# Recognition of a YfaZ family protein by a minibinder

The target is a YfaZ family protein from Dasania, or possibly one domain of it: MTIKNLVKTIALCGLCMSYSAVADSFNLSVSDESFGIGASFDPVGENSSADINLLHDDDFDLLRIGFYVDVLPPESEAKTIHQLDLKLGLKGVVLESDFDDGMALAVGGSAELPVADKVSVYADLYYASGKLSFNDLENYQEWSLGVKAHVIKNGAISLGYGSIEVDTDSVNNAELEDGVVFKIAFGF

The starting minibinder is: DNIFANEEDKQEVIEFLELAIDIIKAFIKAIDNSKDGKSEKSKKIRKRLEIVLFILEIFLEIAKAQ

All structures and binding effects here are computed rather than measured, and may be mistaken.

## Helix contacts with the target's strands

The first mutant changes binder K to G at position 44 and F to Y at position 59, both in helix 2. K44 grazes target D58, while F59 rests against target F26, F186 and F188. Predicted binding is much weaker than for the parent sequence, here the starting design. No reliable pose emerges. Losing a charge, loosening the helix or placing a hydroxyl among aromatic rings could each be responsible.

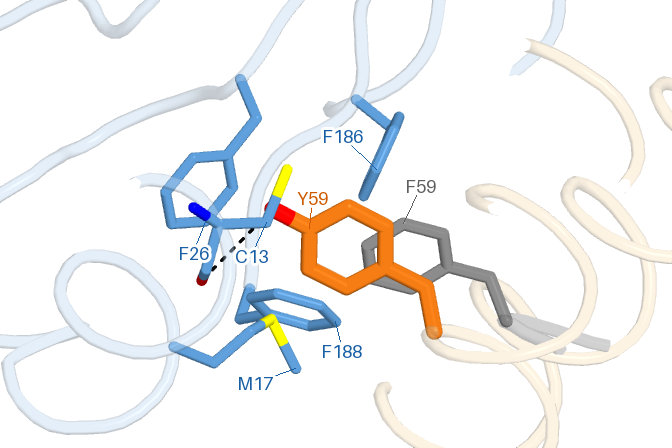
F to Y at position 59 near target F26, F186 and F188, with the old side chain gray, the new one orange and target residues blue. These views use one predicted model apiece and draw its polar contacts as dashes; some don't hold up in repeat predictions, and the text doesn't count them.

The next edit is I to L at position 51, where the helix 2 isoleucine touches target F35. It is predicted to be neutral and is not kept. Leucine retains F35 and also reaches the target's I3, so either hydrophobic shape seems adequate.

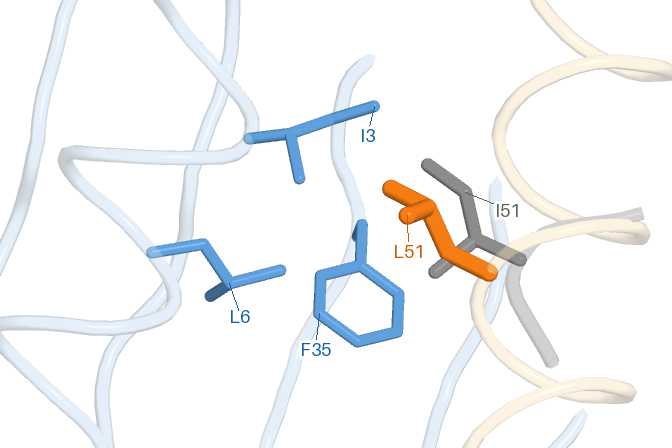
I to L at position 51, with target I3, L6 and F35.

Another mutant combines A to W at position 20 and V to W at position 52. A20, in helix 1, meets target I184; V52, in helix 2, meets target L28, V30 and F35. Predicted binding is far weaker, and no dependable pose is found. Either large ring could hold the helices away from the strands.

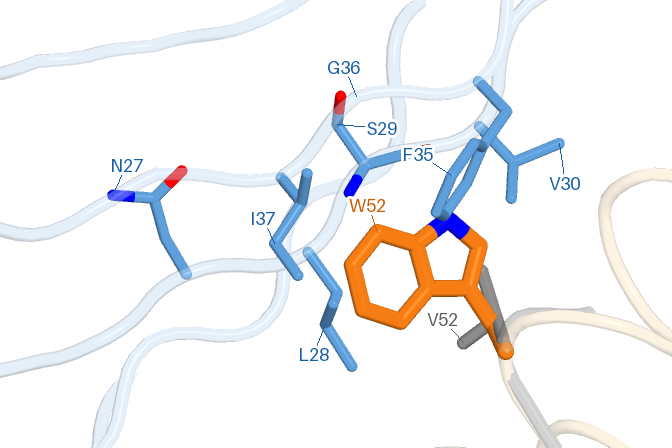
V to W at position 52, overlaid on the parent pose, with target L28, V30 and F35.

A to E at position 20 is then paired with I to L at position 55, replacing the alanine against target I184 and a helix 2 isoleucine against target L28 and F35. The pair is predicted to be strongly deleterious. Both new residues keep those partners, but binder V13 loses target F188 and binder I23 loses target F182. A carboxylate against a hydrophobic strand is a plausible cause, though the edits are not separated.

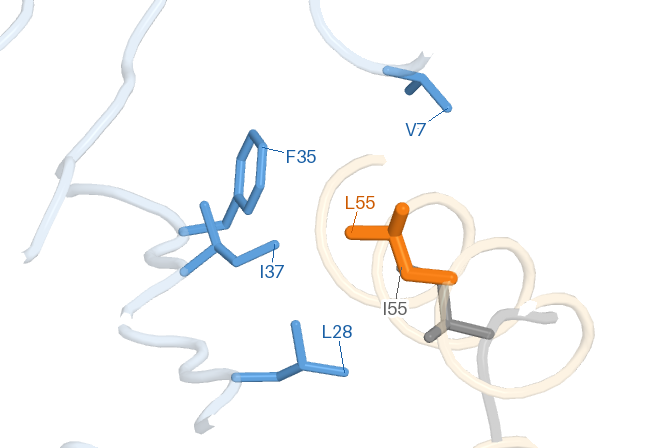
I to L at position 55, with target L28, F35 and I37.

The edit F to L at position 16 alters a helix 1 residue nestled among target V151, I152, G155, A156, I157, I184 and F186. Predicted binding weakens sharply, leaving the pose uncertain. Leucine is hydrophobic too, but probably cannot cover this broad patch as a flat ring does.

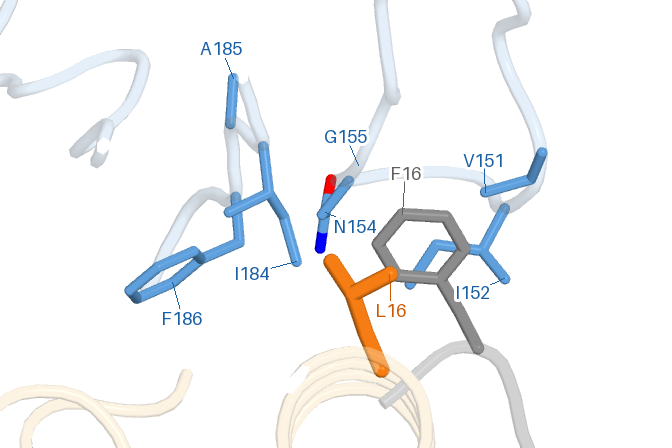
F to L at position 16, with target V151, I152, I184 and F186.

## The rim and the aromatic contacts

One mutant carries E to G at position 15 and I to L at position 45. E15, in helix 1, has no persistent target contact; I45, in helix 2, leans on target D32. Predicted binding is stronger, and this becomes the parent sequence. G15 also lacks a steady partner, L45 only brushes target V30, S31 and D32, and binder V52 loses target V30. These contacts do not explain the gain, which cannot be assigned to either edit.

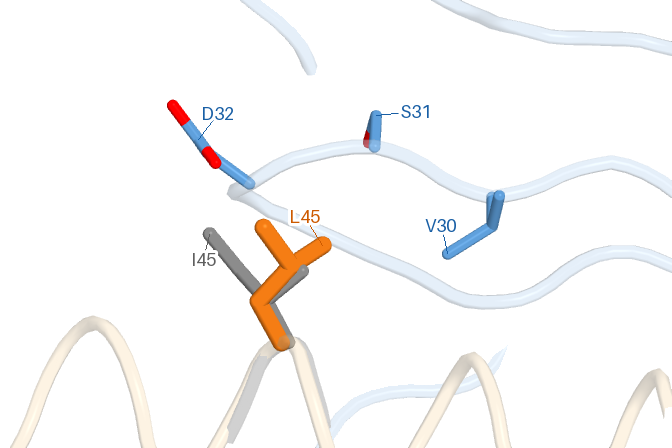
I to L at position 45, with target V30, S31 and D32.

In the binder's N-terminal loop, I to L at position 3 replaces a residue touching target F188. Predicted binding is essentially unchanged, so isoleucine stays. Leucine makes the same contact, suggesting that branching matters little here.

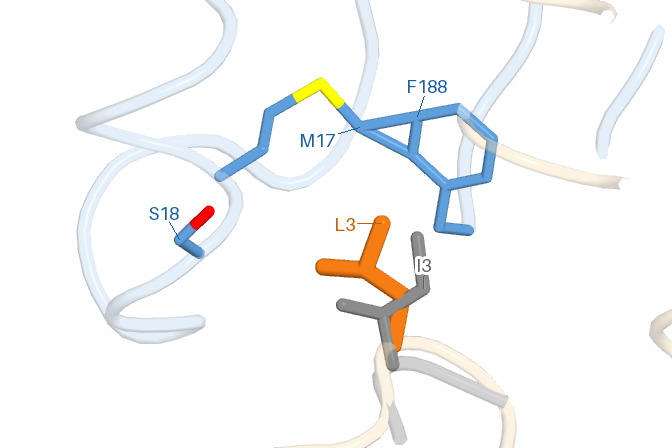
I to L at position 3, with the old binder overlaid on the new pose near target F188.

F to Y at position 16 adds a hydroxyl to the ring lying between target V151, I152, I157, I184 and F186. This is predicted to be highly deleterious, and the binder has no well-defined placement. The hydroxyl may be crowded or buried without a partner. Together with the leucine mutant, this suggests a site that selects for both shape and nonpolar character.

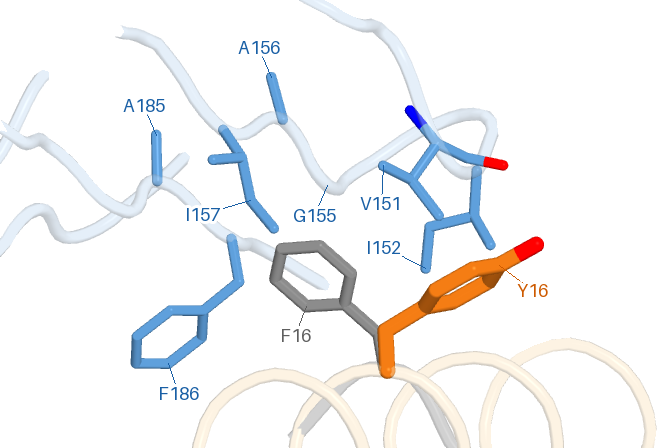
F to Y at position 16, overlaid on the parent pose, with target V151, I152, I157 and F186.

The same edit, F to Y at position 4, affects a binder loop residue resting on target F188. Predicted binding is weaker. Y4 holds no steady target contact, perhaps because the more polar ring favors solvent.

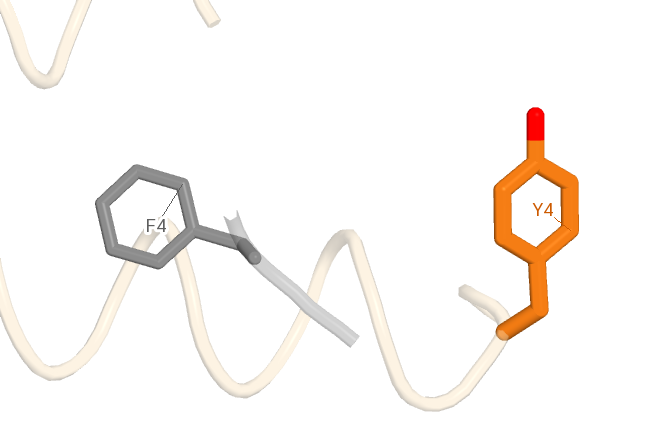
F to Y at position 4, with the old binder overlaid on the new pose and no target residue close enough to draw.

## Around the target's acidic loops

K to Y at position 44 replaces the lysine that skims target D58. Predicted binding is much weaker. Tyrosine skims D58 as well, so direct contacts offer no explanation. The loss of positive charge near target D32, E33, D57 and D58 may matter, which would also fit the earlier glycine mutant.

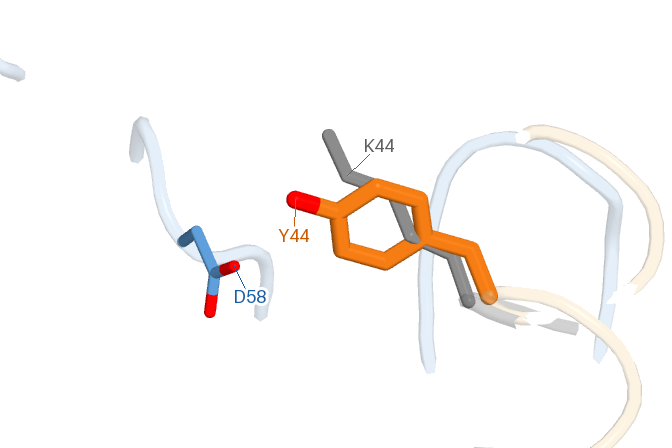
K to Y at position 44, with target D58.

The following mutant joins F to M at position 27 with the reversion L to I at position 45. F27, in helix 1, contacts target F182, and L45 lightly touches target V30, S31 and D32. The combination is predicted to be neutral and is not adopted. M27 keeps F182, I45 settles against D32, and binder V52 regains target V30. Both positions appear tolerant, although opposing effects could cancel.

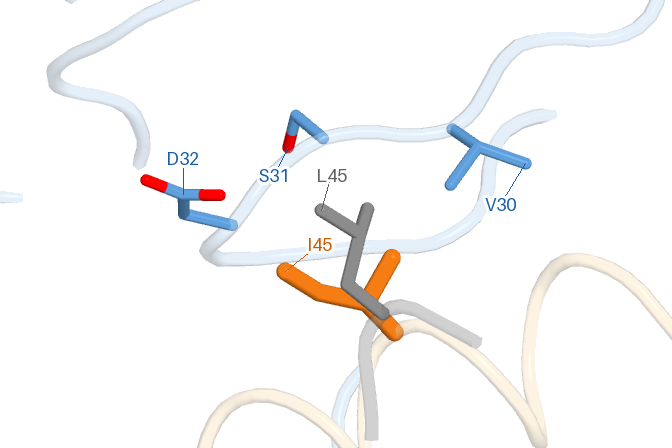
L to I at position 45, with target V30, S31 and D32.

R to N at position 48 shortens a well-connected helix 2 residue. R48 lies against target V30, E33, S34 and F35, hydrogen-bonds to the backbone of S31 and D32, and forms a salt bridge with D57. The edit is predicted to be beneficial and enters the parent sequence.

N48 hydrogen-bonds to the backbone of target S31 and S34 and touches S34 and F35. Binder K44 now contacts target D32 and E33 and takes over the salt bridge with D57, while binder V52 and I55 lose target F35. The short amide probably fits the backbone around this turn while leaving room for lysine to supply the charge.

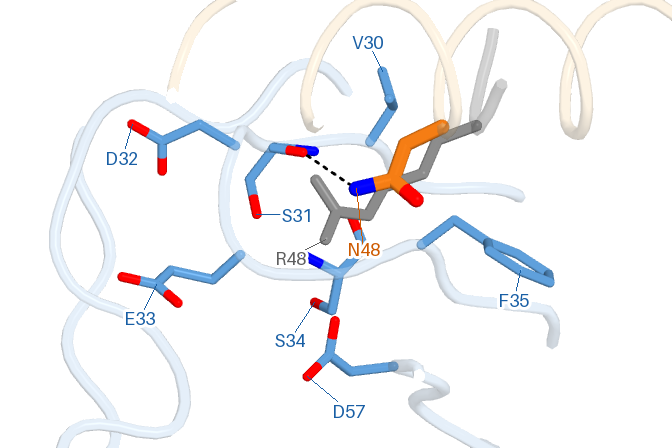
R to N at position 48, with target S31, D32, S34, F35 and D57.

## Hydrophobic and charged positions along helix 2

I to E at position 55 replaces an isoleucine that now touches only target L28. The mutant has weaker predicted binding. Glutamate still reaches L28, but probably pays a penalty for shedding water beside that nonpolar side chain.

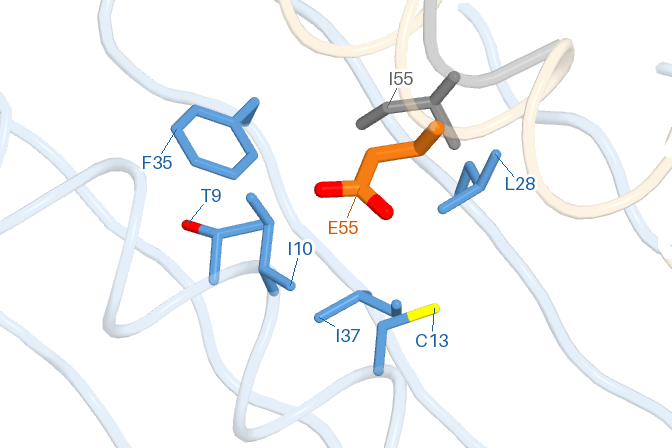
I to E at position 55, with target L28, F35 and I37.

K to R at position 44 exchanges the lysine that contacts target D32 and E33 and pairs with D57. The effect is predicted to be neutral, and lysine is retained. Arginine trades those contacts for a hydrogen bond to the D32 backbone. Given the tyrosine result, positive charge may matter more than any particular pairing.

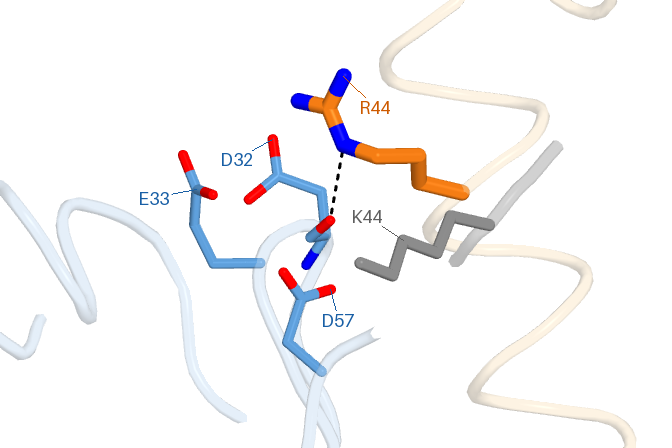
K to R at position 44, with target D32, E33 and D57.

K to R at position 47 alters the binder's salt-bridge partner for target D58. Predicted binding stays about the same, and the parent sequence stands. Arginine preserves the bridge, so either cation seems suitable.

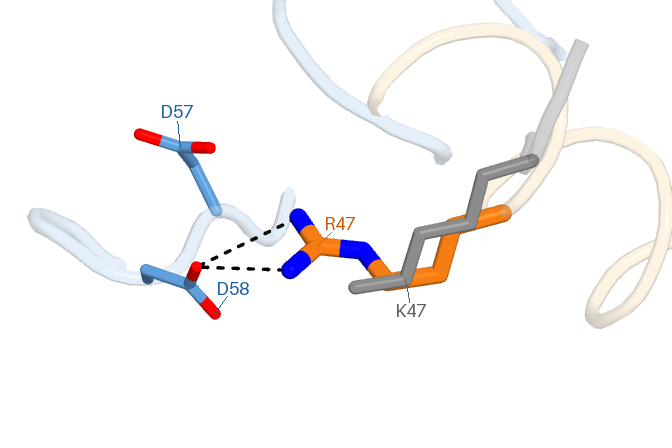
K to R at position 47, with target D57 and D58.

## The assembled interface

The best design carries E to G at position 15, I to L at position 45 and R to N at position 48. Its interface is modelled with confidence, and its predicted binding is much stronger than that of the starting design.

Its sequence is: DNIFANEEDKQEVIGFLELAIDIIKAFIKAIDNSKDGKSEKSKKLRKNLEIVLFILEIFLEIAKAQ

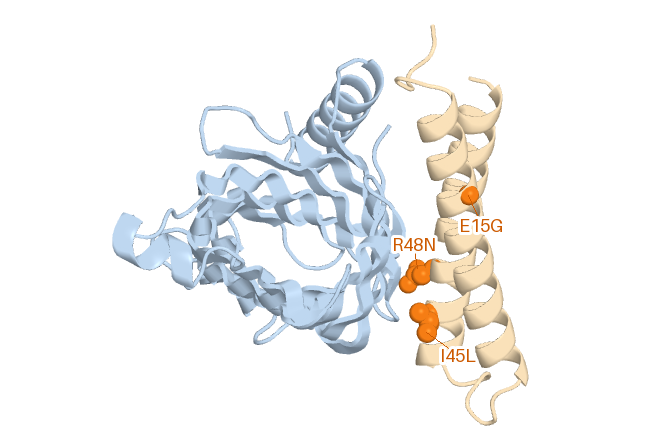
The final complex, with the target pale blue, the binder pale orange and side chains that differ from the start as orange spheres.

The predictions favor a nonpolar face across the target's strands. Binder F16 anchors it in the patch around target V151, I157 and F186, where neither leucine nor tyrosine substitutes. Binder I3, F4, V13 and F59 gather around target F188, and A20, I23, I24 and F27 cover target F182 and I184. On helix 2, binder L49, I51, V52, I55 and L56 cover target L28, V30 and F35. Isoleucine and leucine appear interchangeable at positions 3 and 51.

Beside the acidic loops, the predictions favor asparagine over arginine at binder position 48 for bonding to the target backbone, with lysine or arginine at positions 44 and 47. They disfavor tyrosine at 4 and 44 and glutamate at 55. Tryptophan at 20 or 52, glutamate at 20, glycine at 44, leucine at 55 and tyrosine at 59 also warrant caution, though each appears only within a pair of edits predicted to be deleterious.